Client: The target is small ribosomal subunit protein bS16 from Spirochaetota: MVKIRLKRFGTKKRPYYRIVVAESRNPRDGRVLDEVGLYHPIEKDPEKQIVVKEEQVREWLKRGAQPSETVKRLLNKKNITVK

The starting binder is: GPPKLSPVSVAVTFLEQVEDNGLRLPGATDADKDRFVEEAAKLKSADELLAAFEKYFPNAGEATRRLFMRLLRRVQ

Structure prediction before any mutation:
Amino acid sequence: MVKIRLKRFGTKKRPYYRIVVAESRNPRDGRVLDEVGLYHPIEKDPEKQIVVKEEQVREWLKRGAQPSETVKRLLNKKNITVK
Amino acid sequence: GPPKLSPVSVAVTFLEQVEDNGLRLPGATDADKDRFVEEAAKLKSADELLAAFEKYFPNAGEATRRLFMRLLRRVQ
Repeated sequence: MVKIRLKRFGTKKRPYYRIVVAESRNPRDGRVLDEVGLYHPIEKDPEKQIVVKEEQVREWLKRGAQPSETVKRLLNKKNITVK
Repeated sequence: GPPKLSPVSVAVTFLEQVEDNGLRLPGATDADKDRFVEEAAKLKSADELLAAFEKYFPNAGEATRRLFMRLLRRVQ
């Protein structure tokens, strides 16, 4: 199963997440197939807080990739409606 | 031991792990989850984050609370 989920990066003072496409969690890490965006939870500017490669995301969704609940919320904020 | 996390990292990780573990947050809307993360981004301590958790998820069940408390121990 292919999922779209957050992968944590950054520092304690400035955490950020990559929005990644990965095969189902296999043992430890799940293999990352693509990186389709960024999420900066402490960023106040909406345009910088969530950055999404919309065309790539839509293609993965079309192919049946399943976004996590949090990724769905982020995509909806960027007007990429998932339901 | 495991690396320490900021309160906002715990909040985001908690919400992802609730889903990954098939746990529930009864009565919590998408807006509640967004506000929880937004508030957590302004917090500095585990005590503050716990207060925010109780504010937004007062009906969380025992398993969900255990998950949160485990992650809360990682707050710097």

Consultant: All structures and binding outcomes here are computed predictions, not measurements.

Client: The binder's V37, in helix 2, grazes the target's Y39. Tell me whether V37→L leaves predicted binding better or worse.

Consultant: Better, so this design becomes the running best. Leucine also brushes the target's T70 and R73, and probably fills the space more fully. Elsewhere, the binder's E38 gains a salt bridge to the target's K77, while its E16 loosens against the target's L6.

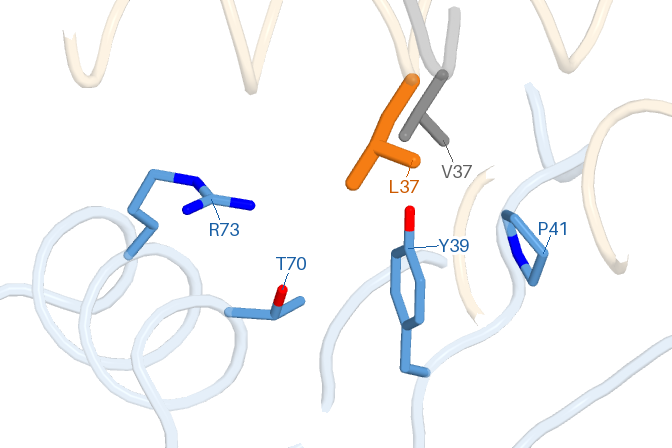
V37→L near the target's Y39, P41, T70 and R73, with the old side chain gray, the new one orange and target residues blue. In every panel, a dashed line is a polar contact in that particular model; a bond that most other predictions lack is treated as absent in the text.

Client: The binder's L15, in helix 1, lightly contacts the target's T70 and R73. Does L15→N improve predicted binding?

Consultant: No, it makes it far worse. Asparagine keeps the same faint contacts, so they don't explain the loss. Leucine may support the binder's own fold.

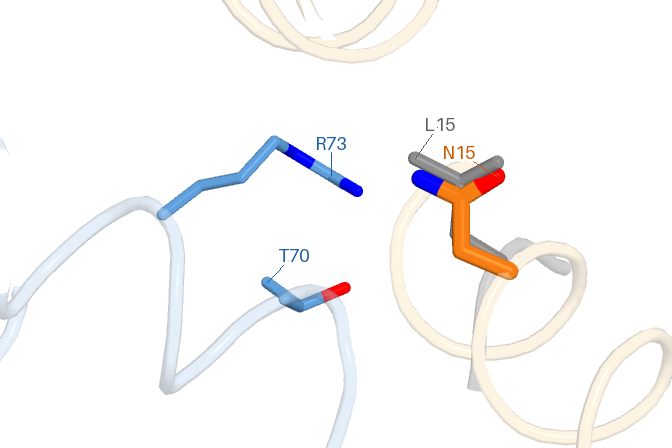
L15→N beside the target's T70 and R73.

Client: The binder's R74, in helix 4, lies near the target's R8, another positive charge. Is R74→A predicted to bind worse than the running best?

Consultant: No, they're comparable, and R74 stays. Alanine makes no lasting target contact, so any repulsion it removes seems minor.

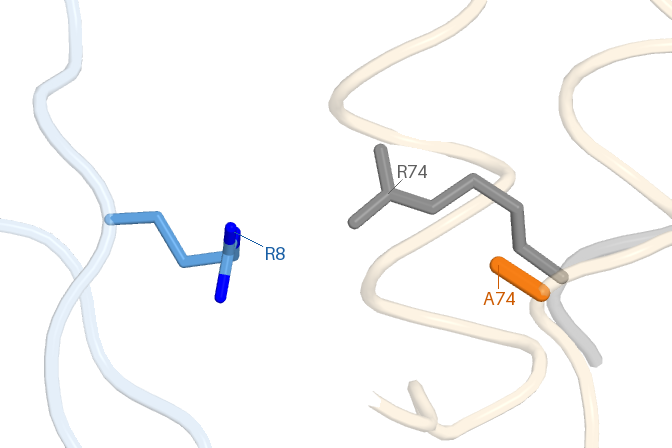
R74→A with the target's R8.

Client: The binder's V12, in helix 1, rests against the target's Y17. Does V12→I enhance predicted binding?

Consultant: Yes, greatly, and this is the new running best. Isoleucine keeps Y17 and also reaches the target's P41. Its extra carbon probably buries more nonpolar surface between the two rings.

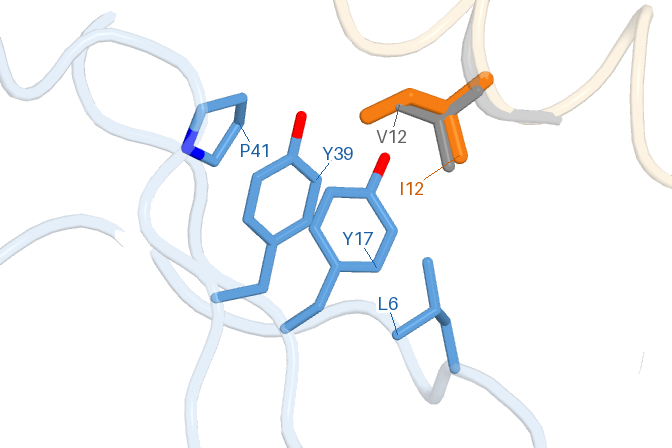
V12→I among the target's L6, Y17, Y39 and P41.

Client: The binder's S9, in helix 1, skims the target's R8, P15 and Y17. Does S9→E leave predicted binding better or worse?

Consultant: Neither; it looks about equal, so the edit is dropped. Glutamate lies against R8 and P15 and forms a salt bridge with R8. The cost of taking its charge out of water may cancel that gain.

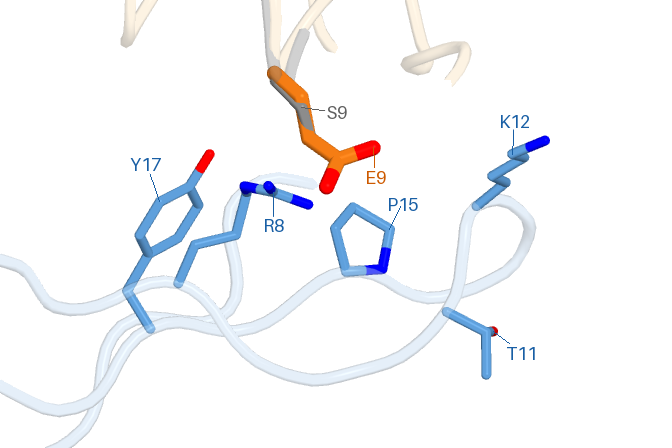
S9→E near the target's R8, T11, K12, P15 and Y17.

Client: The binder's R35, in helix 2, has no consistent target contact. Does R35→A improve predicted binding?

Consultant: No, it's roughly neutral, and R35 stays. Alanine makes no regular contact either, so the position appears to lie outside the interface.

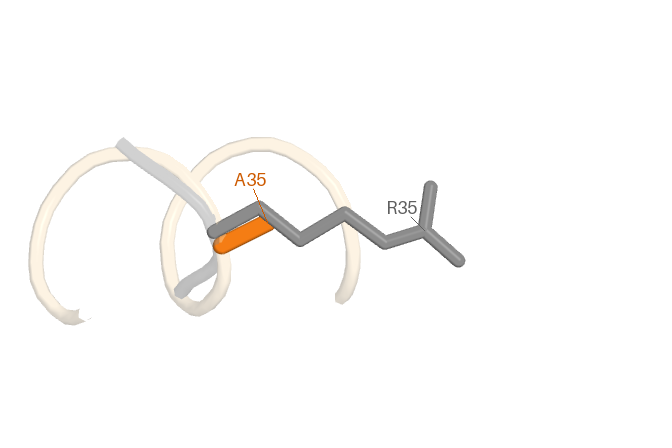
R35→A, with no target residue close enough to draw.

Client: The binder's terminal Q76 just reaches the target's K12. Is Q76→N worse in the predictions?

Consultant: No, they're comparable, and Q76 stays. The shorter amide has the same glancing contact, which probably contributes little.

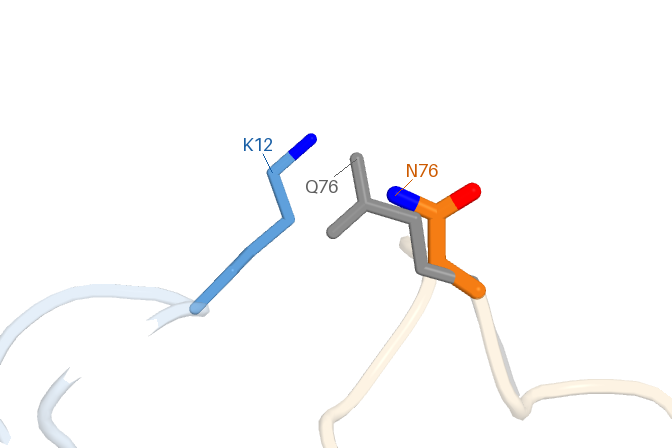
Q76→N beside the target's K12.

Client: The binder's E16, in helix 1, now only grazes the target's L6. Does E16→I enhance predicted binding?

Consultant: No, it reduces it sharply. Isoleucine sits against the target's L6, Y17, Y39 and T70, but the binder adopts a different pose. The branched, nonpolar side chain may not suit the original arrangement, and added contacts are no guarantee of a better design.

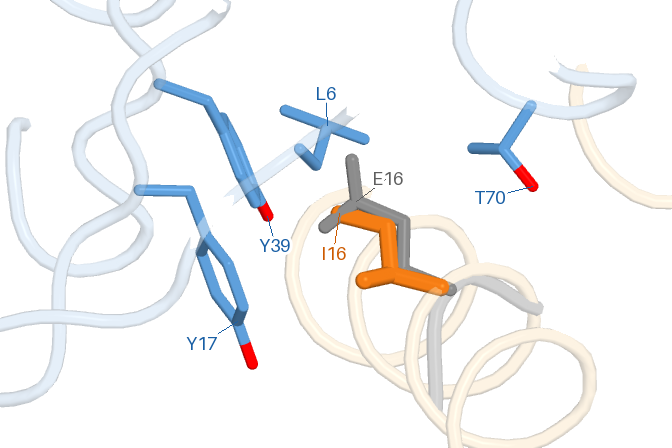
E16→I with the target's L6, Y17, Y39 and T70, the old binder overlaid on the new pose.

Client: The binder's D34, in helix 2, forms a salt bridge with the target's R73 and leans on its K77. Is predicted binding better or worse with D34→N?

Consultant: Far worse. Asparagine hydrogen-bonds to R73, but the salt bridge and the K77 contact go. The two side chains are nearly the same size, so negative charge is probably what this basic patch needs.

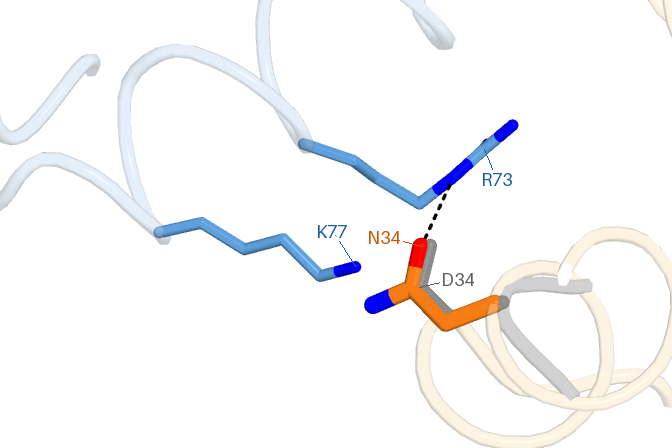
D34→N with the target's R73 and K77.

Client: Back at the binder's S9, with its light contacts to the target's R8, P15 and Y17, does S9→V improve predicted binding?

Consultant: Yes, and this becomes the running best. Valine nestles against R8 and P15, while the binder's L5 and R74 are no longer close to R8. A compact nonpolar group likely suits the proline ring and the arginine's carbon stem, without glutamate's cost of burying a charge.

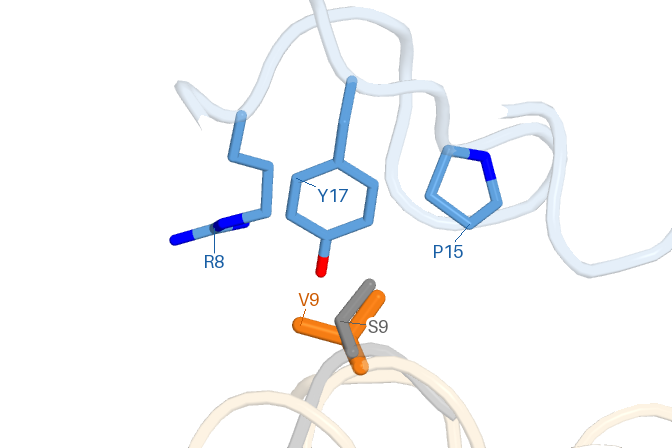
S9→V near the target's R8, P15 and Y17.

Client: With the binder's V9 against the target's R8 and P15, is V9→W predicted to be worse than the running best?

Consultant: Yes, far worse. Tryptophan keeps both contacts and adds the target's G10, T11 and Y17, while the binder's V8 also meets P15. The large ring is probably more than this spot can comfortably hold.

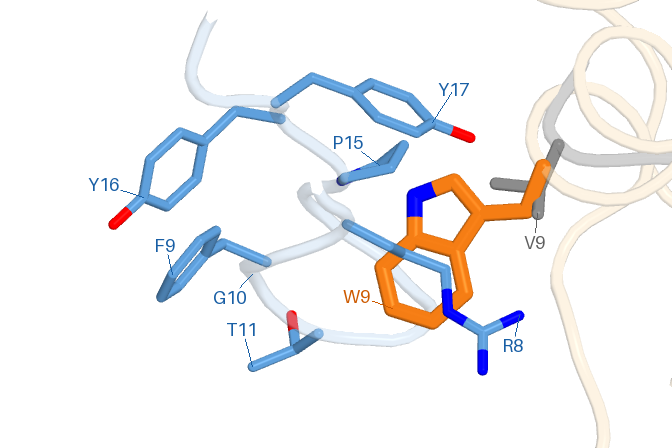
V9→W among the target's R8, F9, G10, T11, P15, Y16 and Y17.

Client: The binder's E38, in helix 2, has that salt bridge to the target's K77. Does E38→Q enhance predicted binding?

Consultant: No, it reduces it. Glutamine has a similar shape but only brushes K77, which again suggests that the charge matters.

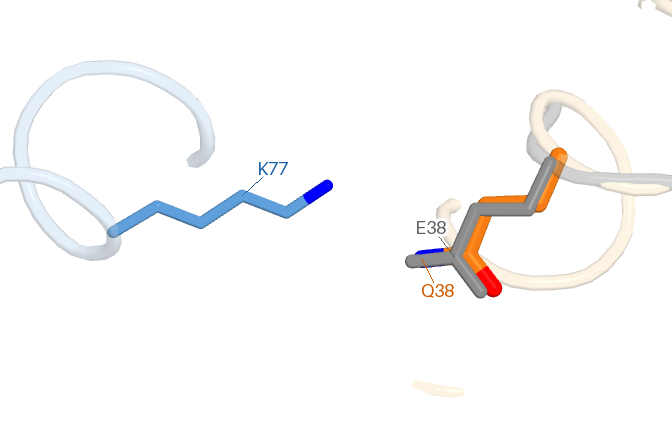
E38→Q beside the target's K77.

Client: The binder's A41, in helix 2, sits against the target's I42. Tell me whether A41→I makes predicted binding better or worse.

Consultant: Far worse. Isoleucine contacts the target's P41 as well as I42, and the binder's Q76 gains a hydrogen bond to the target's K12. However, the binder's V8 loses P41, and its D34 contact and E38 salt bridge with the target's K77 disappear. The extra bulk probably wedges the surfaces apart.

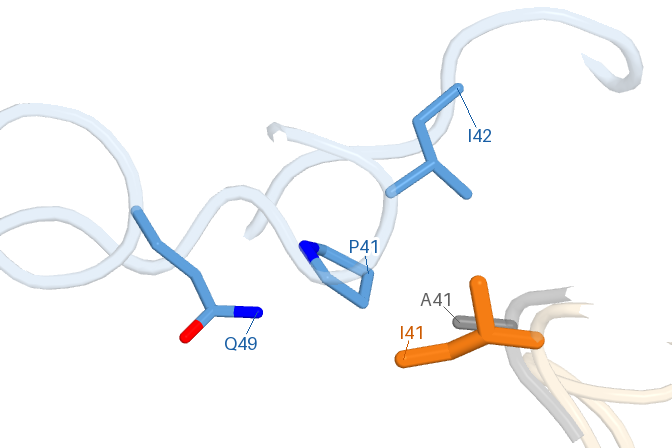
A41→I near the target's P41, I42 and Q49.

Client: The binder's D30, in helix 2, lies against the target's R73. Does D30→M improve predicted binding?

Consultant: No, it makes it far worse. Methionine contacts the target's K72 and R73 but offers neither a negative charge. Aspartate probably helps here even without a salt bridge, and it may also steady the start of its helix.

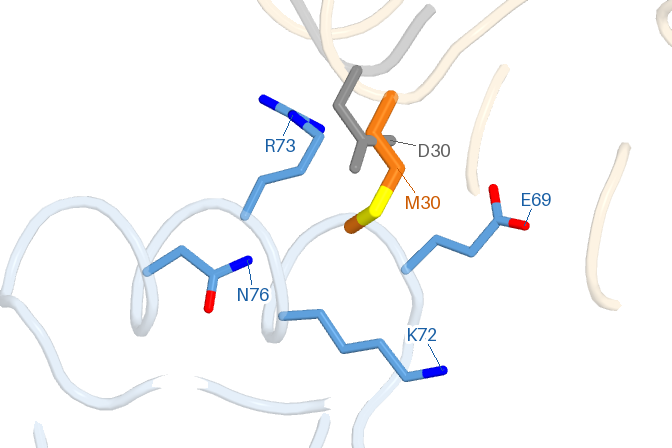
D30→M with the target's E69, K72, R73 and N76.

Client: The binder's L37 lightly meets the target's Y39, T70 and R73. Is L37→I expected to bind worse?

Consultant: No, they're comparable, and L37 stays. Isoleucine still skims Y39 and R73, though not T70. A nonpolar side chain a little larger than valine seems to matter more than its branching.

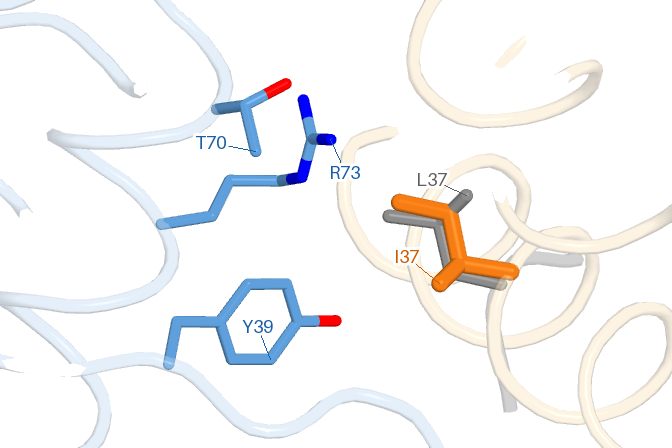
L37→I near the target's Y39, T70 and R73.

Client: The binder's I12 rests on the target's Y17 and P41. Does I12→P enhance predicted binding?

Consultant: No, it reduces it drastically. The complex can't be placed reliably, so there are no new contacts to trust. Proline lacks a backbone NH and likely disrupts helix 1, besides giving up isoleucine's reach.

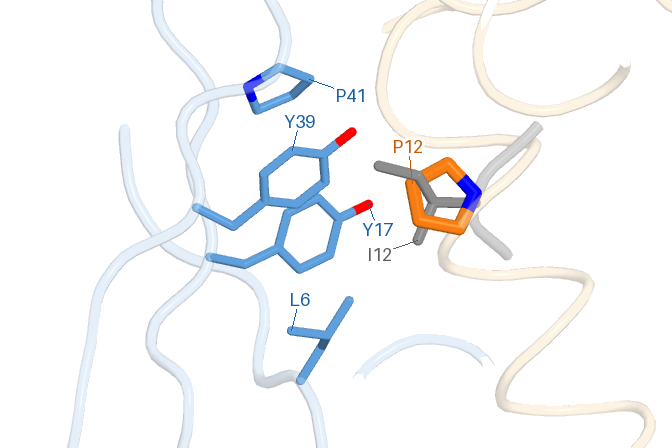
I12→P with the target's L6, Y17, Y39 and P41.

Client: The binder's E19, in helix 1, touches the target's S68 and E69 and hydrogen-bonds to the E69 backbone, despite their like charges. Does E19→N leave predicted binding better or worse?

Consultant: Far worse. Asparagine still touches E69 but loses S68 and the hydrogen bond, probably because it is too short. The binder's E16 gains hydrogen bonds to S68 and the target's T70 backbone, and its I12 meets T70, but its D34 loses some contact with the target's R73. The original hydrogen bond seems to outweigh the repulsion.

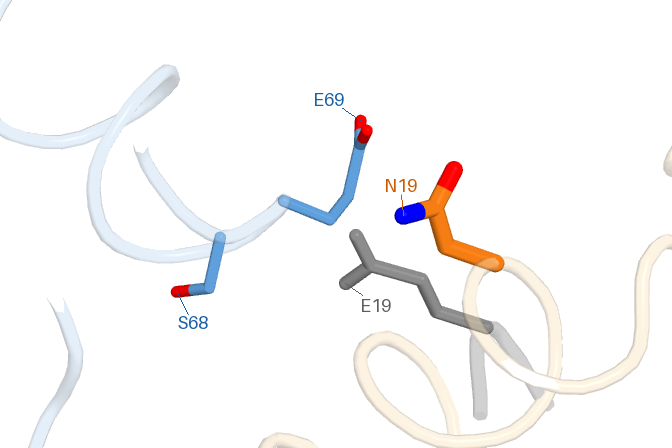
E19→N beside the target's S68 and E69.

Client: Which design is best overall?

Consultant: The one carrying V37→L, V12→I and S9→V. It is predicted to bind far better than the start, with a confidently modelled interface.

Its sequence is: GPPKLSPVVVAITFLEQVEDNGLRLPGATDADKDRFLEEAAKLKSADELLAAFEKYFPNAGEATRRLFMRLLRRVQ

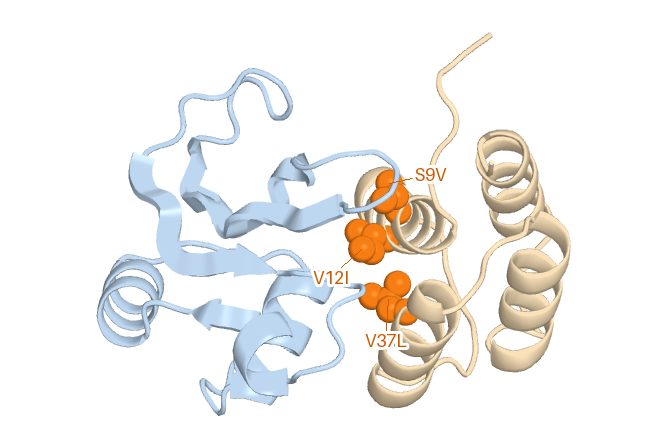
The whole final complex, with the target pale blue, the binder pale orange and side chains that differ from the start as orange spheres.

Client: What does this target want from a binder?

Consultant: The predictions favor closely fitted nonpolar side chains on the binder's helix 1: valine at 9 against the target's R8 and P15, and isoleucine at 12 against its Y17 and P41, which the binder's V8 also touches. On helix 2, they favor leucine or isoleucine at 37 and a small residue, alanine, at 41 against the target's I42.

They also favor acids at binder positions 30, 34 and 38, facing the target's R73 and K77, and the binder's E19 reaching the target's E69 backbone. The binder's K33 forms a salt bridge with E69, though no edit tests it. The binder's L15 and E16 are worth keeping despite their faint contacts, while its positions 35, 74 and 76 tolerate the edits tried.

They disfavor neutralizing those acids, shortening the side chain at 19, adding large groups at 9 or 41, and putting proline at 12.